The target is the chaperone protein SicA from Morganellaceae: MEQQNTTNRNDNNTDAQLDEYTELVTEALQQGTSLKDLEGIPAELMDGVYRFAYDFYQQGKLEEAETFFRFLCLYDFNNSDYIMGLGAVKQLQKQYETALDLYALAYIHGDNDYRPMFYGGQCNLIIGEKEKAKYCFQKVYQHSSEQELKNRAQAYLELLTTSPSNDDNQG

The starting binder is a nanobody, numbered sequentially rather than by an antibody scheme: QLQLVESGGGLVQAGGSLRLSCTASGSATIWGWFRQGPGKEREFVAYILVHLEFTYYADSVKGRFTISRDNAKNTLYLQMNSLKSEDTAVYYCAAQLFGEKEFSVWGKGTRVTVSS

Co-folded model of the target and the binder:
Amino acid sequence: MEQQNTTNRNDNNTDAQLDEYTELVTEALQQGTSLKDLEGIPAELMDGVYRFAYDFYQQGKLEEAETFFRFLCLYDFNNSDYIMGLGAVKQLQKQYETALDLYALAYIHGDNDYRPMFYGGQCNLIIGEKEKAKYCFQKVYQHSSEQELKNRAQAYLELLTTSPSNDDNQG
Amino acid sequence: QLQLVESGGGLVQAGGSLRLSCTASGSATIWGWFRQGPGKEREFVAYILVHLEFTYYADSVKGRFTISRDNAKNTLYLQMNSLKSEDTAVYYCAAQLFGEKEFSVWGKGTRVTVSS
């Protein structure tokens, strides 16, 4: 079924780029040895793929966003932003345990990035893992360098506990 | 408390195959295999994201080893094909629980010896 939707964002050049990236992404995901074909792809092209993945995510086109973020992860599996993007898509799809897998991996690959811990906390809370959620928000509150994220984590902690310092993270 | 129990290690000739198993008493987010050869540091072999079922391999084993999971049996597998002498090691099943930077749950290990 052809797309007939022409939005104000979609001019002819944008549609042509989307079609080109969609073909690239789809072919790469269908091939078992596509990693070898991915070597040498310019970073500028991957930035374009990331931009479309993010745009799909923002539009709520989660199936398309997932496809693009999976390709990005295949290209650079150590990139925490790509992993975070796929996790965010899965969280909006209400696949919370799958999102938790991705946030766990993003946390491993991140450098002083507590966003995966925060969003993992949200996922744990939704699926009823209250103690795991509290642990996640406490880690964000104690360690994140982003004040807005710490403030949000503190709000969750106050709803879940009477003391934000009741974290057994003693090293 | 999550516990991991490996099995399937043994002696095998170069070029041969062996399948390792790891049974878990609970759930994990990331589940994988590490190995430690004689006189070497422990190194990553492969892991799987439990719910997404994405798999990741060390370059040294890619194309020869396959990690998989049987959800009904709560068991992780490592199929090792085209074995080489440098694959000789104690193989460890390991799991990462969400919120941790490191794999924190480890099995006792199972020994694999590849003879020429």
């Amino acid at each position: 079924m052809e797309q007939q939707n022409t939005t104000n964002r979609n001019d002819n050049n944008t549609d042509a780029q989307l079609d080109e990236y969609t073909e690239l992404v789809t072919e790469a995901l269908q091939q078992g040895t596509s990693l070898k074909d991915l070597e040498g792809i310019p970073a500028e092209l991957m930035d374009g793929v990331y931009r479309f993945a993010y745009d799909f995510y923002q539009q709520g086109k989660l199936e398309e966003a997932e496809t693009f973020f999976r390709f990005l992860c295949l290209y650079d599996f150590n990139n925490s932003d790509y992993i975070m993007g796929l996790g965010a898509v899965k969280q909006l799809q209400k696949q919370y345990e799958t999102a938790l897998d991705l946030y766990a991996l993003a946390y491993i690959h991140g450098d002083n990035d507590y966003r995966p811990m925060f969003y993992g906390g949200q996922c744990n809370l939704i699926i009823g893992e209250k103690e795991k959620a509290k642990y996640c928000f406490q880690k964000v509150y104690q360690h994140s360098s982003e004040q807005e994220l710490k403030n949000r984590a503190q709000a969750y902690l106050e709803l879940l506990t009477t003391s934000p310092s009741n974290d057994d993270n003693q090293g | 408390q999550l516990q991991l129990v490996e099995s399937g290690g043994g002696l095998v000739q170069a070029g041969g195959s062996l399948r390792l198993s790891c049974t878990a008493s609970g759930s994990a987010t990331i589940w994988g295999w590490f190995r430690q050869g004689p006189g070497k540091e422990r190194e990553f072999v492969a892991y799987i994201l439990v719910h997404l079922e994405f798999t990741y391999y060390a370059d040294s084993v890619k194309g020869r080893f396959t990690i998989s999971r049987d959800n009904a049996k709560n068991t992780l597998y490592l199929q090792m094909n085209s074995l080489k002498s440098e694959d000789t090691a104690v193989y460890y099943c390991a799991a990462q629980l969400f919120g941790e930077k490191e794999f924190s749950v480890w099995g006792k290990g199972t020994r694999v010896t590849v003879s020429s």

None of these binders has been made or tested; all structures and binding effects are predictions.

## Mutant 1: Y47->F/F54->L

The binder is altered by Y47->F/F54->L. Both original rings rest against target F77, with Y47 also touching target L105 and F54 reaching target R70. The predicted grip loosens, so the starting design remains the current lead.

The mutant cannot be placed reliably on the target. Losing either the hydroxyl at 47 or the aromatic ring at 54 could be responsible.

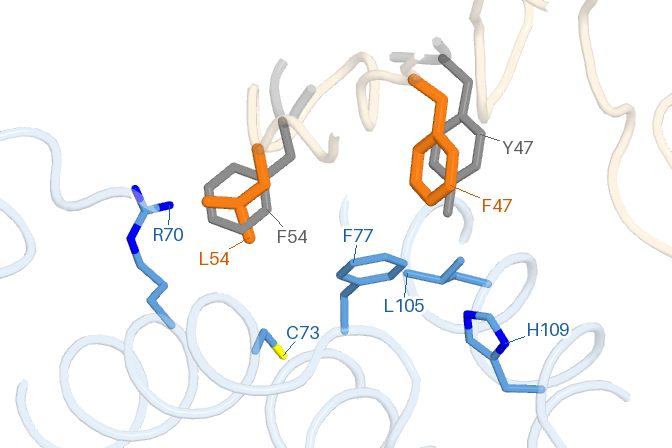
Y47->F/F54->L near target R70, F77 and L105, with old side chains in gray, new ones in orange and target residues in blue. Dashes in these pictures mark polar contacts in a single prediction; the text goes by what most predictions agree on, which may be fewer bonds.

## Mutant 2: L49->Y

Binder L49 lies against D101 and L105, one turn apart on a target helix. If L49->Y is made, binding is likely to be poorer.

No trustworthy pose emerges, but a plausible reading is that tyrosine's long, rigid ring fits badly in a space that suits leucine.

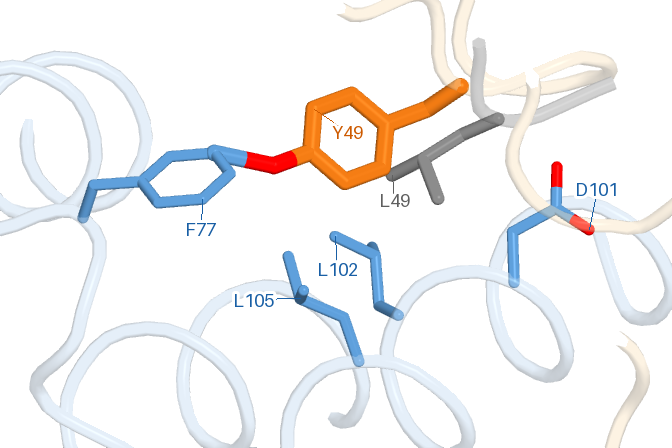
L49->Y beside target F77, D101, L102 and L105.

## Mutant 3: I30->F/L49->Y

I30->F/L49->Y pairs the same tyrosine with a change at binder I30, which touches target A104 and L105. In silico, affinity declines relative to the current lead.

The binding geometry is again uncertain. Since L49->Y is unfavorable alone, this pair says little about phenylalanine at 30.

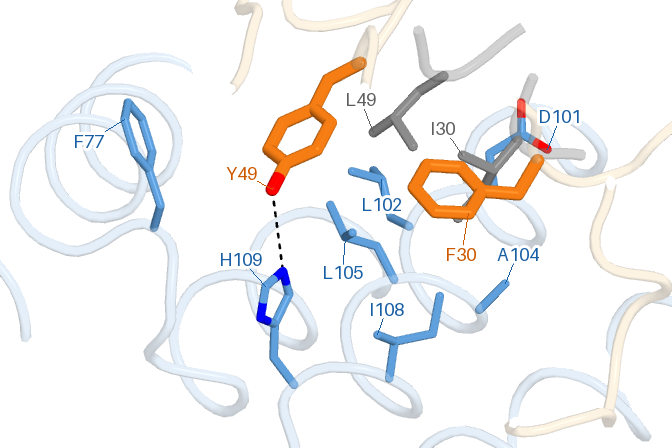
I30->F/L49->Y with target D101, A104, L105 and I108.

## Mutant 4: Y47->Q/G99->I

Binder Y47 contacts target F77 and L105, while G99 makes a backbone hydrogen bond to target Y135. With Y47->Q/G99->I applied, predicted binding is reduced.

There is no dependable structure to inspect. Glutamine gives up an aromatic surface, and isoleucine restricts a backbone that glycine leaves flexible; either might matter.

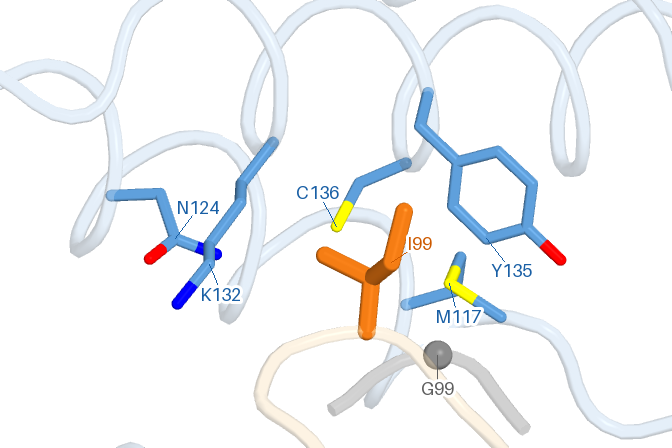
G99->I near target M117, Y135 and C136, with the mutant laid onto the earlier design's pose.

## Mutant 5: T29->N/F54->M

Binder T29 sits against target D101 and A104, and F54 against target R70 and F77. For T29->N/F54->M, computed binding is much higher, and this mutant becomes the current lead.

N29 hydrogen-bonds to target D101, and M54 settles against target C73. Elsewhere, binder H51 gains a hydrogen bond to target E97, and binder F98 reaches target M117. An amide is a good partner for aspartate, and flexible methionine may fit more easily than a ring, but the credit cannot be divided between them.

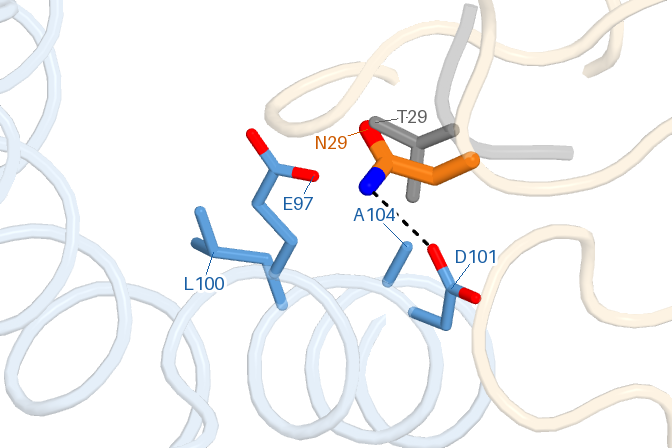
T29->N beside target E97, L100, D101 and A104.

## Mutant 6: V50->L

Binder V50 meets target D101 through a backbone hydrogen bond. Relative to the current lead, V50->L is predicted to bind far worse.

L50 keeps that bond and binder N29 gains contact with target A104, but binder L52 loses its backbone bond to D101. The larger side chain may distort the loop, which would explain how a residue that binds through its backbone can still be sensitive to substitution.

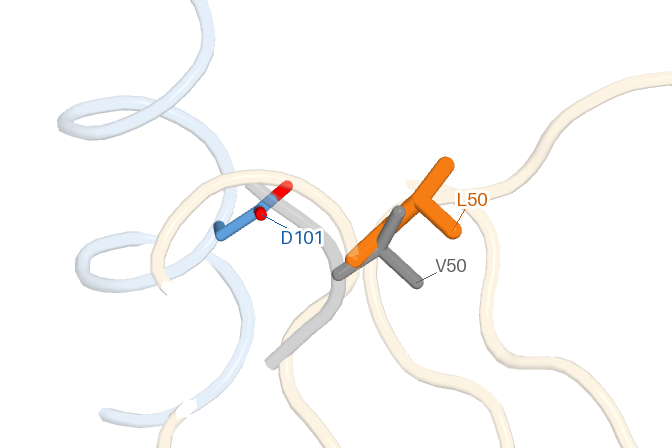
V50->L next to target D101.

## Mutant 7: I30->P/F103->Y

The binder is altered by I30->P/F103->Y, where I30 leans on target A104 and L105 and F103 only grazes target I108. Its modelled grip is greatly loosened.

No convincing complex is obtained. Proline constrains the backbone and removes an amide hydrogen, making it a natural suspect, although the added hydroxyl at 103 cannot be cleared.

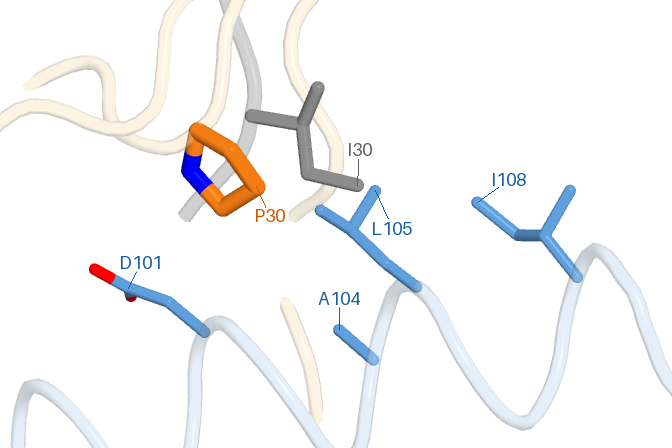
I30->P with target D101, A104, L105 and I108.

## Mutant 8: H51->A

Binder H51 hydrogen-bonds to target E97 and D101, touches target T98, and also binds D101 through its backbone. If H51->A is made, binding is expected to be much poorer.

The mutant's placement is unresolved, but this single mutation isolates the histidine side chain. Alanine's methyl group cannot hydrogen-bond to the two acids, which probably accounts for the loss.

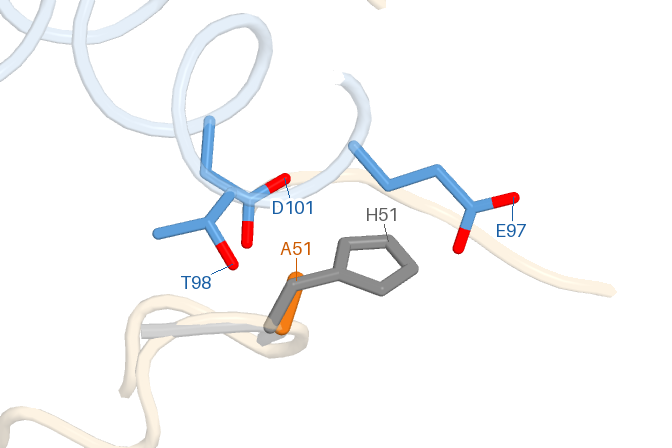
H51->A beside target E97, T98 and D101.

## Mutant 9: Y56->W/K101->I

Binder Y56 contacts target F77 and L105. Binder K101 lies along target Y107 and hydrogen-bonds to the backbone of target Y107 and G110. In silico, the affinity of Y56->W/K101->I falls far below that of the current lead.

W56 adds target C73 and I83, while I101 touches target Y103, Y107, M117 and G120. However, the binder shifts, and its N29 and V50 lose their hydrogen bonds to target D101. The extra hydrophobic contact seems a poor exchange for those bonds.

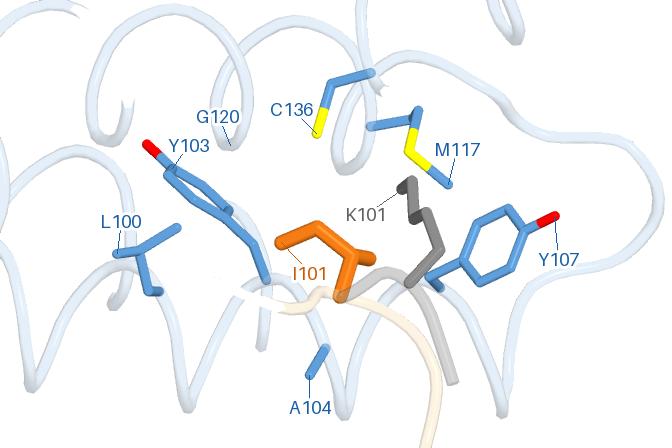
K101->I near target Y103, Y107, M117 and G120, with the old binder laid onto the new pose.

## Mutant 10: N29->Y/H51->V

Binder N29 and H51 both hydrogen-bond to target D101, and H51 also bonds to target E97. With N29->Y/H51->V applied, predicted binding is sharply reduced.

The new contacts cannot be assigned with confidence. Valine, like alanine, lacks histidine's polar groups, so the change at 51 could be enough whatever tyrosine does at 29.

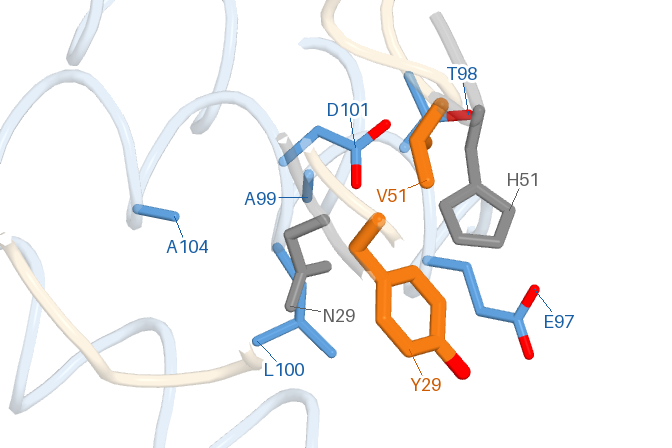
N29->Y/H51->V near target E97, D101 and A104, with the mutant laid onto the earlier design's pose.

## Mutant 11: L52->E/K101->E

Binder L52 touches target R70, T98 and L102 and makes a backbone bond to target D101; binder K101 engages target Y107 and G110. For L52->E/K101->E, computed binding is about steady, and the current lead stays.

E52 keeps the backbone bond and forms a salt bridge with target R70. Binder E101 swaps the lysine's contacts for a backbone bond to target Y135, while binder E100 pairs with target K132. Binder Y47 and K62 lose touch with target F77 and L35, respectively. Gains and losses may simply cancel.

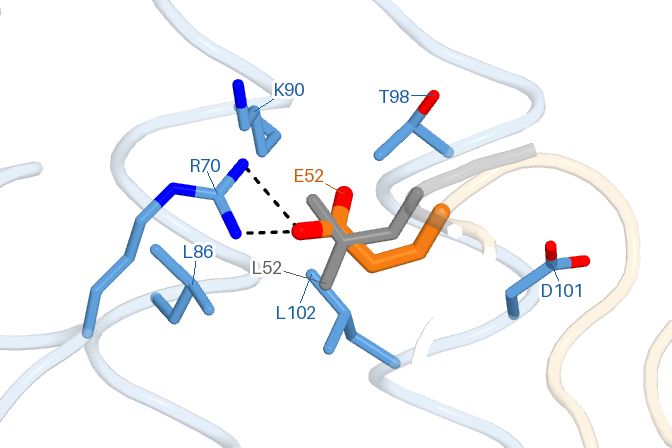
L52->E with target R70, T98, D101 and L102.

## Mutant 12: L49->Q/L52->I

Binder L49 nestles against target D101, L102 and L105, and L52 against target R70, T98 and L102. Relative to the current lead, L49->Q/L52->I is predicted to bind much worse.

Q49 hydrogen-bonds to the backbone of target D101 but leaves L102, while I52 keeps leucine's contacts and adds target L86. These contacts do not explain so large a drop. Burying a polar amide, or branching the side chain nearer the backbone at 52, may carry a cost.

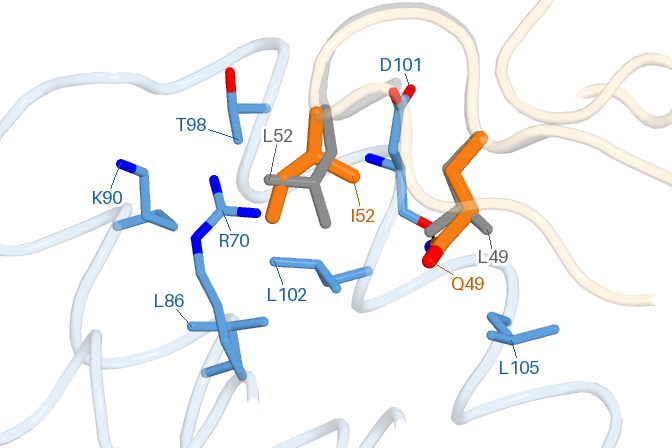
L49->Q/L52->I among target R70, L86, D101, L102 and L105.

## Mutant 13: N29->L/F98->P

The binder is altered by N29->L/F98->P. N29 hydrogen-bonds to target D101, and F98 occupies a largely hydrophobic pocket of target L100, Y103, A104, M117, G120 and C136. The predicted grip becomes far looser.

No reliable pose is found. Leucine cannot replace the amide's hydrogen bond, and proline is unlikely to fill the pocket, so both mutations could contribute.

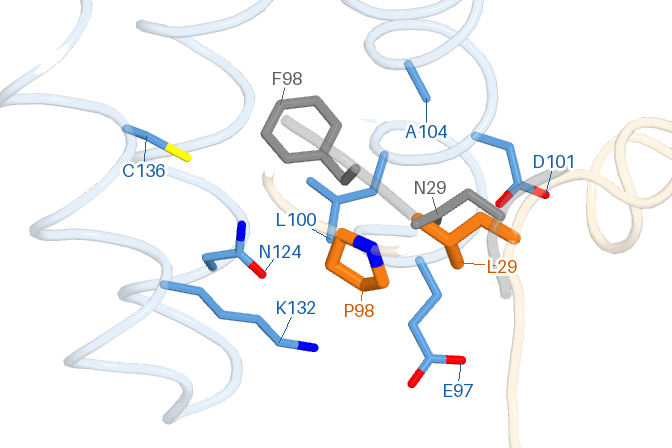
N29->L/F98->P near target L100, D101, A104 and C136, with the mutant laid onto the earlier design's pose.

## Mutant 14: L52->A

Binder L52 uses its side chain to touch target R70, T98 and L102, and its backbone to bond to target D101. If L52->A is made, binding is expected to be better, and this mutant becomes the current lead.

A52 retains only the backbone bond, while binder M54 now reaches target L86 and L102. Trimming the leucine apparently makes room for the methionine. That fits the glutamate and isoleucine results, although both came with second mutations.

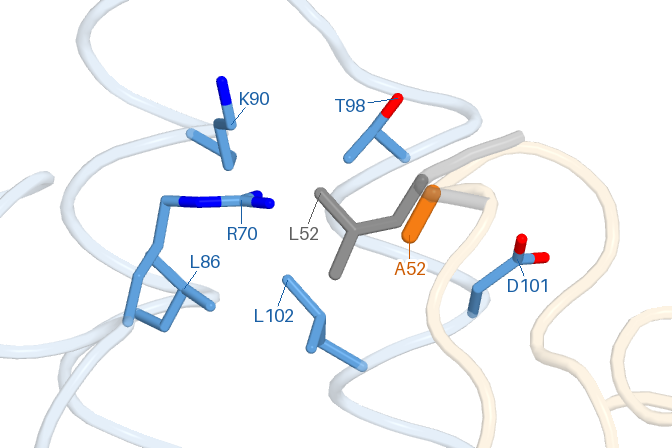
L52->A beside target R70, L86, T98, D101 and L102.

## Mutant 15: K101->R

Binder K101 rests on target Y107 and bonds to the backbone of Y107 and G110, where a target helix gives way to a loop. In silico, the affinity of K101->R is on par with the current lead, so lysine stays.

Arginine reproduces the same contacts, presumably because both side chains offer hydrogen-bond donors at the end of a long stem.

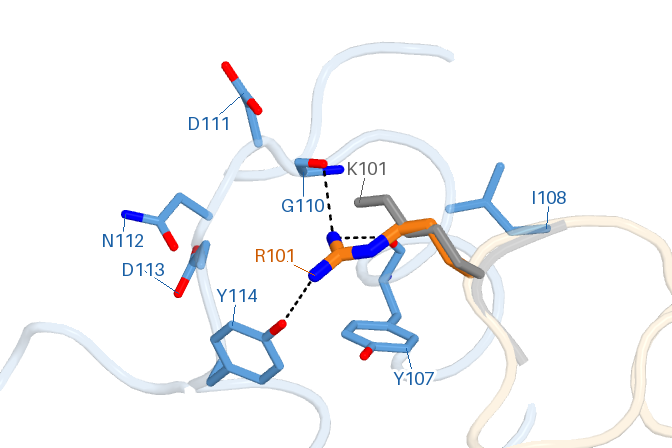
K101->R with target Y107, I108, G110 and D111.

## The final design and the target's preferences

The best design carries T29->N/L52->A/F54->M and is predicted to bind far better than the start, with a confidently modelled interface: QLQLVESGGGLVQAGGSLRLSCTASGSANIWGWFRQGPGKEREFVAYILVHAEMTYYADSVKGRFTISRDNAKNTLYLQMNSLKSEDTAVYYCAAQLFGEKEFSVWGKGTRVTVSS

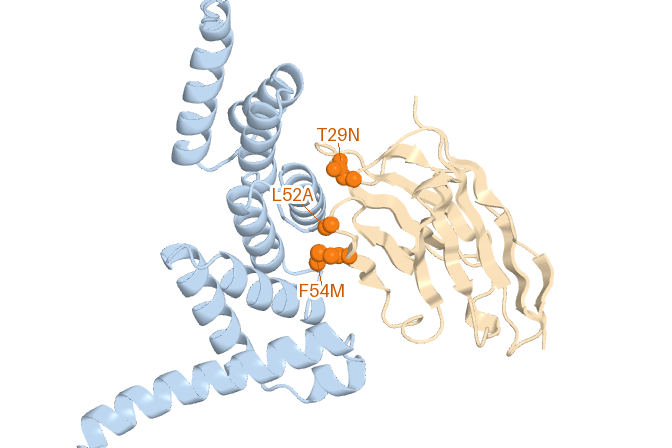
The final complex, with the target in pale blue, the binder in pale orange and the side chains that differ from the start as orange spheres.

The predictions favor a binder that surrounds target D101 with hydrogen bonds, supplied by the side chains of N29 and H51 and the backbone of binder residues 50 to 52. Histidine at 51 also engages target E97. Valine is preferred to leucine at 50, and a small alanine at 52 works well beside a flexible methionine at 54.

Around this polar center, they favor closely fitting nonpolar surfaces. Binder I30 and L49 provide aliphatic contact around target L105, the rings of binder F44, Y47 and Y56 gather at target F77, and binder F98 fills the pocket beside target M117. Binder Q96 and F103 meet target I108. Lysine and arginine serve equally at binder position 101, and glutamate is tolerated there when paired with E52.

The clearest things to avoid are extra bulk at binder positions 49 and 50 and the loss of H51. Proline at 30 or 98, glutamine at 49 and replacements for Y47 also look unfavorable, though they appear only in double mutants. Added hydrophobic contact is not predicted to pay when it comes at the expense of the hydrogen bonds to target D101.